# Reading a nanobody interface through its substitutions

The target is a bacterial antibiotic biosynthesis monooxygenase.

Target sequence: MIVVAKLKAQEEKAANLEAELRDMVEKVASEDGTIAYTLHKSSNDPTLFMFYEKYRDAEALTHHSSTPYFKALFGAIKPLLAAPAEIEMYEELAALNK

Starting nanobody, numbered sequentially along the chain: QVQLQESGGGLVQAGGSLRLSCTTSGFGFRILESSWFRQAPGEEREFVGAINVGSGKLDYADSVKGRFTISRDNAKNTFYLQMNSLKTEDTAVYYCARVVLYDSGDFHAVWGQGTQVTVSS

The two are predicted to dock like this:
Amino acid sequence: MIVVAKLKAQEEKAANLEAELRDMVEKVASEDGTIAYTLHKSSNDPTLFMFYEKYRDAEALTHHSSTPYFKALFGAIKPLLAAPAEIEMYEELAALNK
Amino acid sequence: QVQLQESGGGLVQAGGSLRLSCTTSGFGFRILESSWFRQAPGEEREFVGAINVGSGKLDYADSVKGRFTISRDNAKNTFYLQMNSLKTEDTAVYYCARVVLYDSGDFHAVWGQGTQVTVSS
């Protein structure tokens, strides 16, 4: 199951936001059910970031969403955001054979 | 703030049925996913089943497949676990969990307090 999270920093706070988001990638490394957790920065807007997240199943998403460090992340980034985080779930329909 | 309240647990004989409910209270949120878990004494918490709220996709643990059914009533902010053909090994505390997206952009899992189900032989 796929989650896409878009996060837009206040202009003066993009570097602070990036640092918090990079730290989250490291904390997620111990989650067996989190298959992918990739941080992206927009090529055209230096304040816009995007997570591509892949979870094995519903249990994995619930586990990730239950961790203290994930809950703490939203507290830390909220004063850095220009707007609420945009979060959408996707079903994977097709991918390259690897 | 979002809170979950389980109900419907109790004592039932093997082969019987029970329906658990999980009601969500609060405002300013969307539910992305709703799940049931269970924990027997001395064991780790076990996944029972889930519904993806957007797609309606259902997923069940193999141990309950064909016997348990998840359903929802969006008007009541409630989802259910219908448990049929209960076995003594289904004895556990049952927890509901929901992945919640707040209007603020925060999201995380919220858990109920649990409800005891005891299946007697």

All structures and binding changes here are computed predictions, not laboratory measurements.

## Step 1

Problem: What does L101F+S104M, which enlarges two side chains in the binder's CDR3 loop, do to the starting design?

Solution: Predicted affinity decreases, so the start remains the working design. Phe101 meets target Ile87 just as leucine does, and Met104 only grazes target Pro84 and Ala85. Meanwhile the binder's Val99 loses target Leu61, and its His108 loses target Lys71. The added bulk may shift the loop, though neither substitution can be blamed alone.

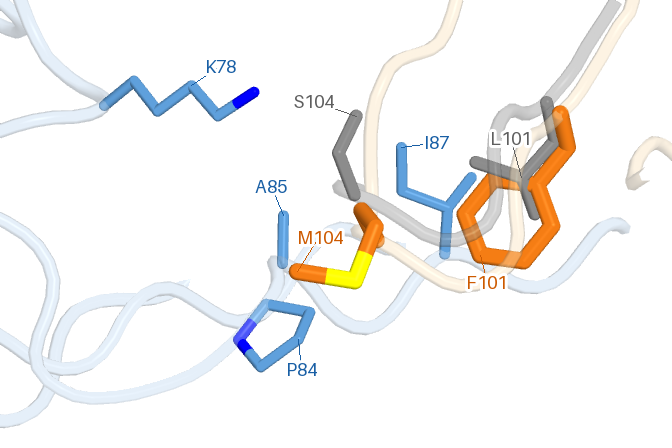
L101F+S104M near target Lys78, Pro84, Ala85 and Ile87, with old side chains gray, new ones orange and target residues blue. These views use one predicted model apiece and draw its polar contacts as dashes; only those that persist from model to model count as bonds in the text.

## Step 2

Problem: How does the binder fare with S55N+D106E, in CDR2 and CDR3 respectively?

Solution: It scores above the start and becomes the working design. Asn55 brushes target Glu91, whereas serine has no consistent partner. Glu106 keeps aspartate's charge and its contact with target Phe74, while the binder's Phe107 loses touch with that ring. These small changes do not clearly explain the gain.

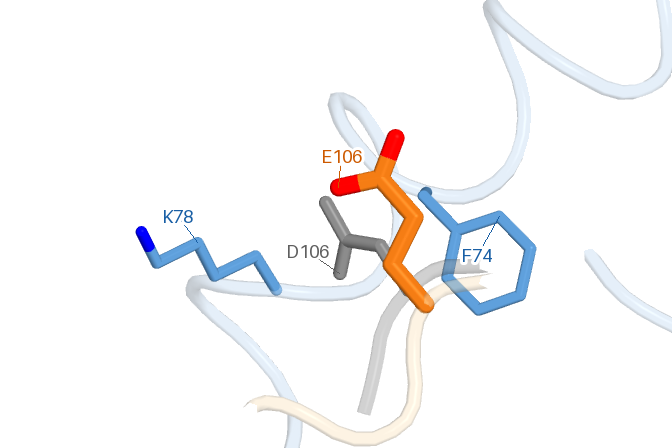
D106E beside target Phe74 and Lys78.

## Step 3

Problem: R30M removes a positive charge from CDR1. What follows?

Solution: Predicted affinity decreases sharply, and Arg30 stays. The arginine only skims target Ile87 and Glu88, yet with methionine the model cannot place the binder reliably. Attraction to the negative charge of target Glu88 could matter, but such light contact hardly accounts for so large a loss.

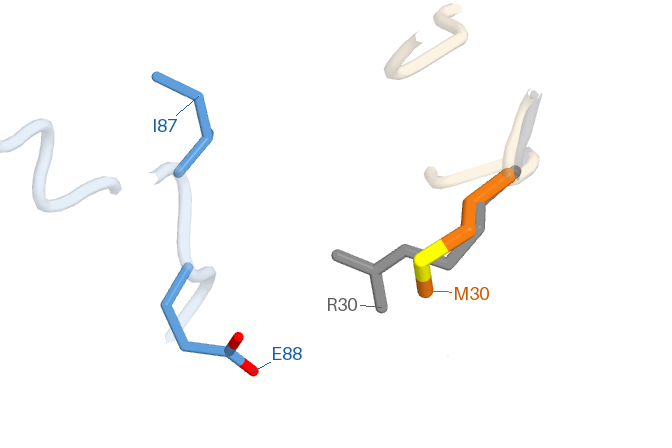
R30M laid onto the earlier design's pose, near target Ile87 and Glu88.

## Step 4

Problem: What happens when A109Y puts an aromatic ring near the end of CDR3?

Solution: The variant is far less likely to bind, by the model, and is dropped. The binder's Ala109 nestles against target Ser65 and Ser66, with a backbone-to-backbone hydrogen bond to the former. With tyrosine, no convincing complex emerges. Such a close approach to the target helix probably leaves no room for a ring.

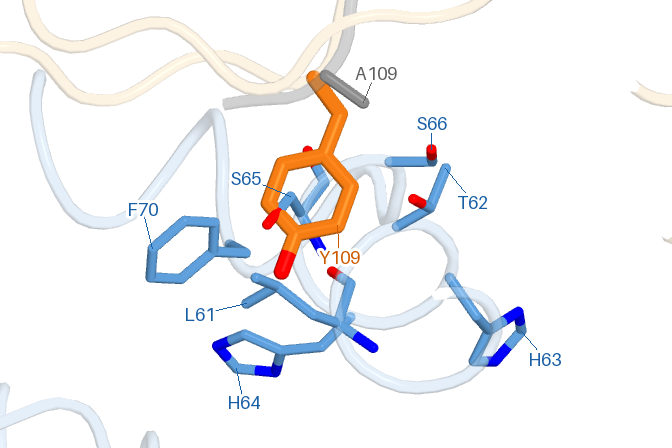
A109Y overlaid on the earlier pose, alongside target Leu61 through Ser66 and Phe70.

## Step 5

Problem: L32G strips a side chain from CDR1. How does the prediction respond?

Solution: Predicted affinity is about unchanged, and the working design keeps Leu32. Leucine rests on target Met89, which glycine scarcely reaches, and the binder's Val99 also loses target Ser65. New contacts may compensate: Glu33 meets target Met1, Leu101 meets target Met89, and Asn55 hydrogen-bonds to target Glu91.

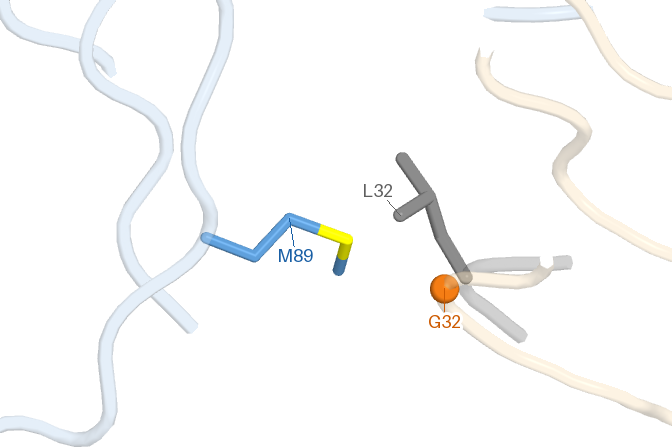
L32G next to target Met89.

## Step 6

Problem: What is the effect of D103P+F107I, both in CDR3?

Solution: The pair scores far below the working design and is set aside. The binder's Asp103 only grazes target Pro84, but Phe107 lies against target Phe70 and Ile87. The variant has no dependable placement. Isoleucine may fill that hydrophobic patch poorly, or proline may bend the loop; this step cannot separate the two.

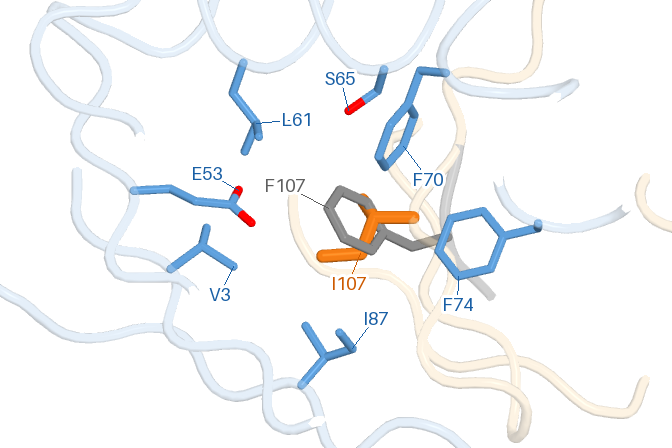
F107I superimposed on the earlier pose, among target residues including Phe70, Phe74 and Ile87.

## Step 7

Problem: N52Y exchanges a small amide in CDR2 for an aromatic ring. Which way does the prediction move?

Solution: Predicted affinity increases, and N52Y joins the working design. Asparagine makes only glancing contact with target Met1 and Met89. Tyrosine settles against target Met1 and Ala58 and hydrogen-bonds to that alanine's backbone. A larger, more hydrophobic side chain plausibly covers this nonpolar surface better.

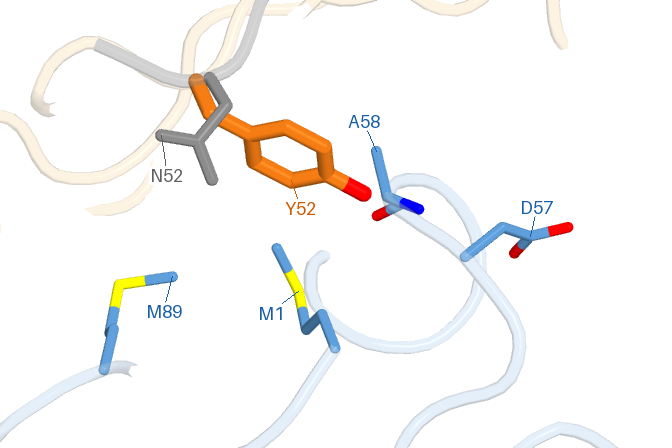
N52Y with target Met1, Asp57, Ala58 and Met89.

## Step 8

Problem: F107Y+A109E adds a hydroxyl and a negative charge to CDR3. What results?

Solution: By the model, binding becomes much less likely, and neither substitution is kept. Beforehand, the binder's Phe107 touches target Phe70 and Ile87, and Ala109 hugs target Ser65 and Ser66. Afterward, the binder's position is uncertain. Glutamate may crowd the helix, as suspected for A109Y, although burying the new hydroxyl could also be costly.

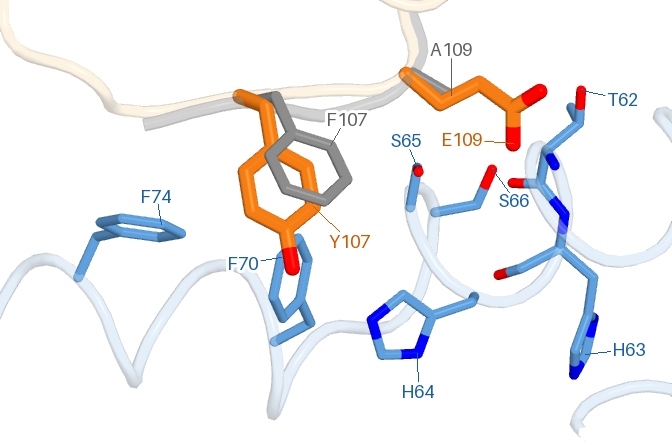
F107Y+A109E laid onto the earlier pose, near target Thr62 through Ser66, Phe70 and Phe74.

## Step 9

Problem: Where does Y52V+L101K, spanning CDR2 and CDR3, rank?

Solution: It scores far below the working design, which stands. The model finds no trustworthy arrangement for the variant. Valine may be too short to replace the binder's Tyr52 against target Met1 and Ala58, while lysine brings a charge to where Leu101 meets hydrophobic target Ile87. Either could be responsible.

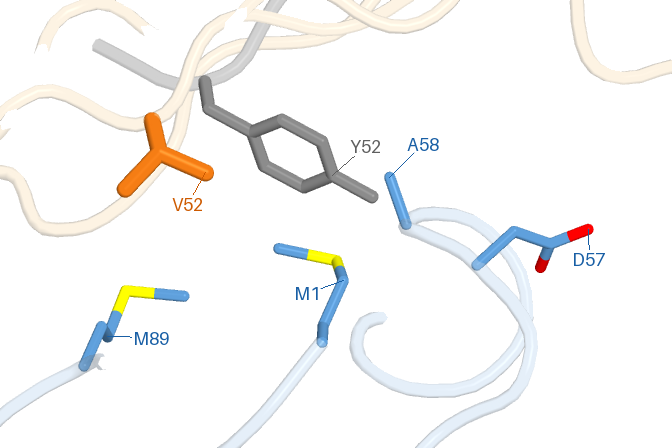
Y52V with target Met1, Asp57, Ala58 and Met89.

## Step 10

Problem: V99Q places a longer, polar side chain at the base of CDR3. What does it do?

Solution: Predicted affinity decreases steeply, so Val99 remains. Valine sits against target Leu61 and Ser65; glutamine still touches that leucine and hydrogen-bonds to target Thr62 and Ser65. The binder's Lys57 even gains a salt bridge to target Glu91. However, Glu33 trades target Ala58 and its hydrogen bond to target Thr62 for target Met89, and Tyr52 loses its bond to the target backbone. The new polar bonds apparently fail to repay this rearrangement.

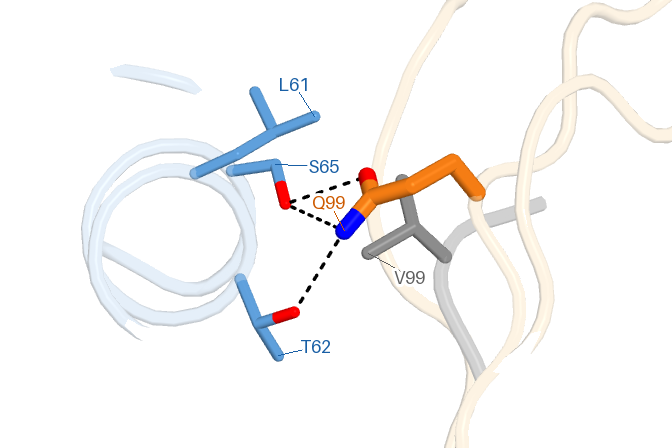
V99Q against target Leu61, Thr62 and Ser65.

## Step 11

Problem: What comes of placing two serines in CDR3 with L101S+D103S?

Solution: The model rates this variant far less likely to bind, and it is discarded. Ser101 has no stable partner, whereas leucine leans on target Ile87. Binder position 103 skims target Pro84 either way. The lost hydrophobic contact is the likelier cause, though removing the aspartate could also affect the loop.

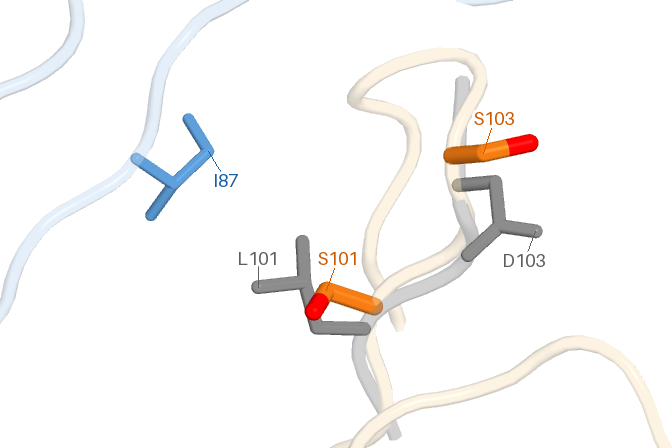
L101S+D103S near target Ile87.

## Step 12

Problem: A109R brings a long, flexible, positive side chain into CDR3. How does it compare?

Solution: It scores far below the working design, so Ala109 is retained. Alanine's close fit against target Ser65 and Ser66 gives way to a complex the model cannot settle. Aromatic, acidic and basic replacements all accompany large losses, the acidic one as part of a pair, which points to size more than charge.

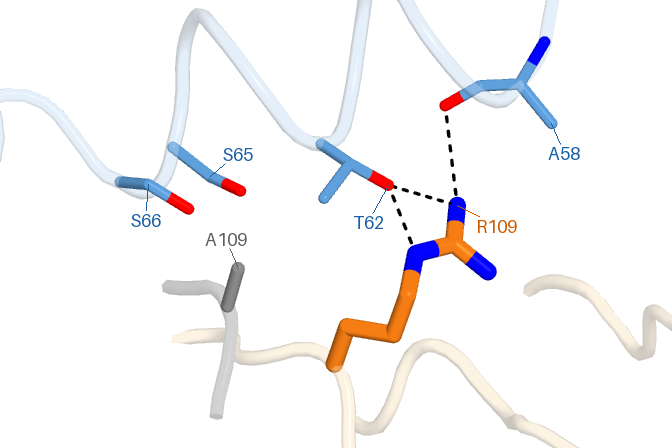
A109R with target Ala58, Thr62, Ser65 and Ser66.

## Step 13

Problem: What happens when E33L swaps an acid in CDR1 for a hydrophobic residue?

Solution: The variant is more likely to bind, by the model, and becomes the working design. Glutamate touches target Ala58 and hydrogen-bonds to target Thr62. Leucine gives up that bond but contacts both target Ala58 and Leu61. The binder's Tyr52 also gains target Met89, and its Asp59 no longer sits near the like-charged target Asp57. This face of the helix seems to suit a medium-sized nonpolar partner.

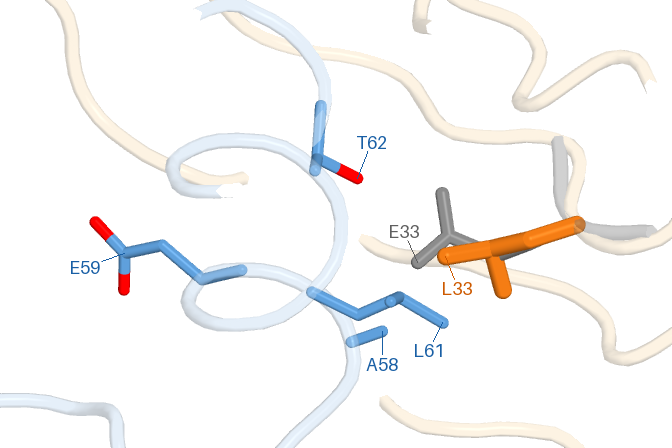
E33L facing target Ala58, Glu59, Leu61 and Thr62.

## Step 14

Problem: D59L+V99S makes CDR2 more hydrophobic and CDR3 more polar. What is the net effect?

Solution: There is a large decrease in predicted affinity, and the pair is dropped. Leu59 presses against target Asp57, which aspartate only brushes. Ser99 merely skims the helix where valine rests on target Ser65. Elsewhere, the binder's Tyr52 loses target Met89 and Phe107 gains target Leu61. Together with V99Q, this suggests that polarity suits position 99 poorly, though D59L may contribute.

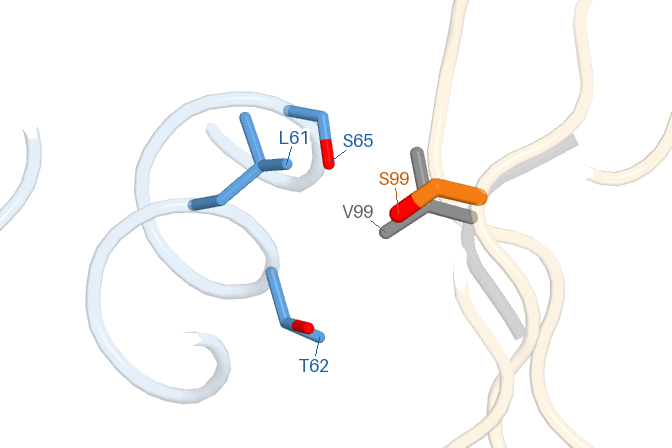
V99S beside target Leu61, Thr62 and Ser65.

## Step 15

Problem: How does the design respond to V53S, which puts a small polar residue in CDR2?

Solution: It scores about level with the working design, which keeps Val53. Neither valine nor serine engages the target consistently, which probably explains the tolerance. The binder's Phe107 loses contact with target Phe74, a contact that comes and goes between models, at no evident cost.

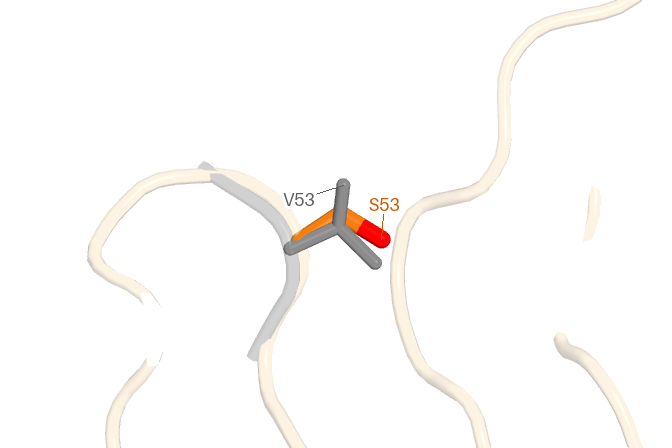
V53S, with no target residue close enough to be drawn.

## Step 16

Problem: A50V+V99L modestly enlarges nonpolar side chains in CDR2 and CDR3. What is the outcome?

Solution: Predicted affinity decreases, and neither substitution is carried forward. Val50 contacts target Ala58 more fully than alanine does, but the binder's Phe47 and Tyr52 both lose that residue, tyrosine's hydrogen bond included. Position 99 switches from target Ser65 to target Leu61. Extra bulk seems to displace existing contacts.

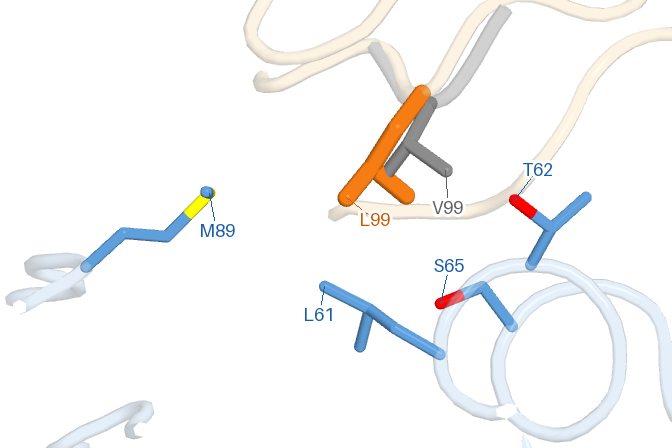
V99L among target Leu61, Thr62, Ser65 and Met89.

## Step 17

Problem: What follows from L33Y+A109G, which enlarges a CDR1 residue and shrinks one in CDR3?

Solution: Binding is far less likely, by the model, and the working design stands. Tyr33 keeps target Ala58 but exchanges target Leu61 for target Met1. Gly109 preserves backbone bonding to target Ser65 but lacks alanine's snug contact with the helix. In the binder's framework, Phe37 loses target Thr62 and Phe47 loses target Glu59, while Tyr52 in CDR2 loses its hydrogen bond. Either substitution could be unseating the binder.

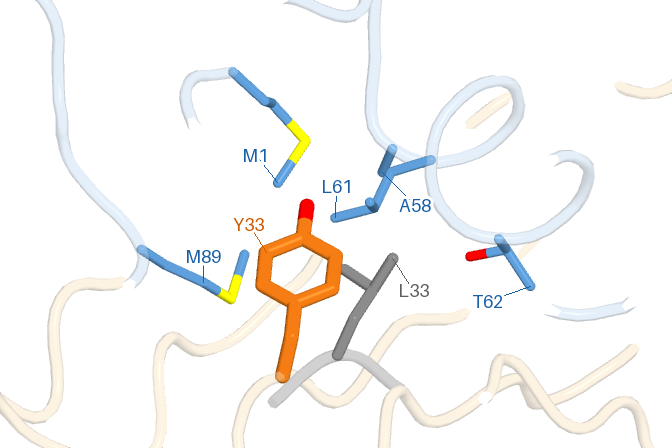
L33Y with target Met1, Ala58, Leu61, Thr62 and Met89.

## Step 18

Problem: G105M gives a CDR3 glycine a long side chain. How does that fare?

Solution: The variant scores below the working design, so Gly105 stays. Glycine lies lightly against target Phe74, Pro84, Ala85 and Ile87, while methionine makes firmer contact with the proline. The contacts leave the loss unexplained; perhaps the loop needs glycine's flexibility.

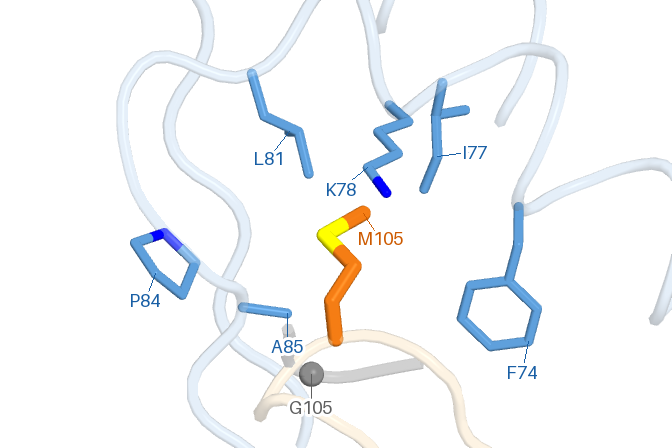
G105M near target residues including Phe74, Lys78, Pro84 and Ala85.

## Step 19

Problem: Y52I replaces a CDR2 ring with a branched aliphatic side chain. What changes?

Solution: Predicted affinity holds about steady, and Tyr52 is retained. Isoleucine keeps target Met1 but gives up target Ala58 and Met89, along with the hydrogen bond. The binder's Leu33 now reaches target Met1 too. Covering that methionine may therefore matter more than tyrosine's hydrogen bond.

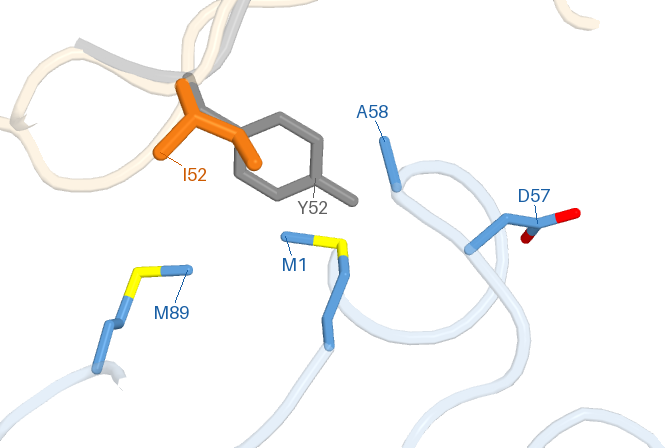
Y52I beside target Met1, Asp57, Ala58 and Met89.

## What the target wants

The best design carries E33L+N52Y+S55N+D106E. It scores far above the start, and its interface is predicted with confidence.

Final sequence: QVQLQESGGGLVQAGGSLRLSCTTSGFGFRILLSSWFRQAPGEEREFVGAIYVGNGKLDYADSVKGRFTISRDNAKNTFYLQMNSLKTEDTAVYYCARVVLYDSGEFHAVWGQGTQVTVSS

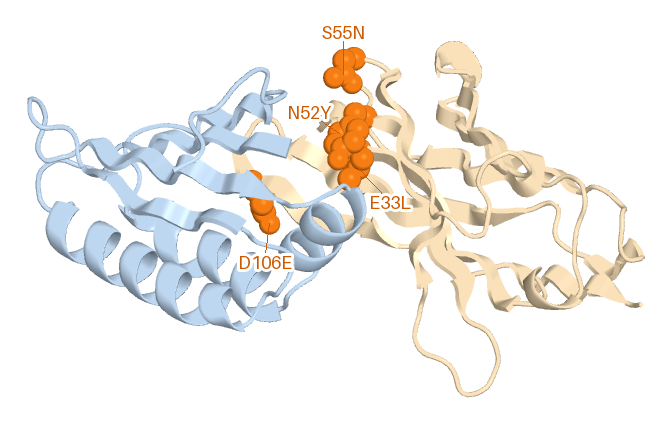
The final complex, with the target pale blue, the binder pale orange and the side chains that differ from the start as orange spheres.

Along the target helix from Ala58 to Ser66, the predictions favor closely fitted nonpolar side chains: leucine at binder position 33, valine at 99 and alanine at 109, supported by framework Phe37, Phe47 and Trp111. Over target Met1, they favor a sizeable hydrophobic residue at binder position 52, where tyrosine and isoleucine do about equally well.

Around target Phe70, Phe74 and Ile87, they favor keeping the binder's Leu101 and Phe107, although that evidence comes from paired substitutions. They also favor the binder's Arg30 and Gly105, and Asn55 with Glu106 as a pair, for less evident reasons. Binder positions 32 and 53 tolerate the smaller residues tried.

The predictions argue against bulk at binder position 109, polar side chains at 99 and probably 101, and new contacts that come at the expense of the existing fit along the helix.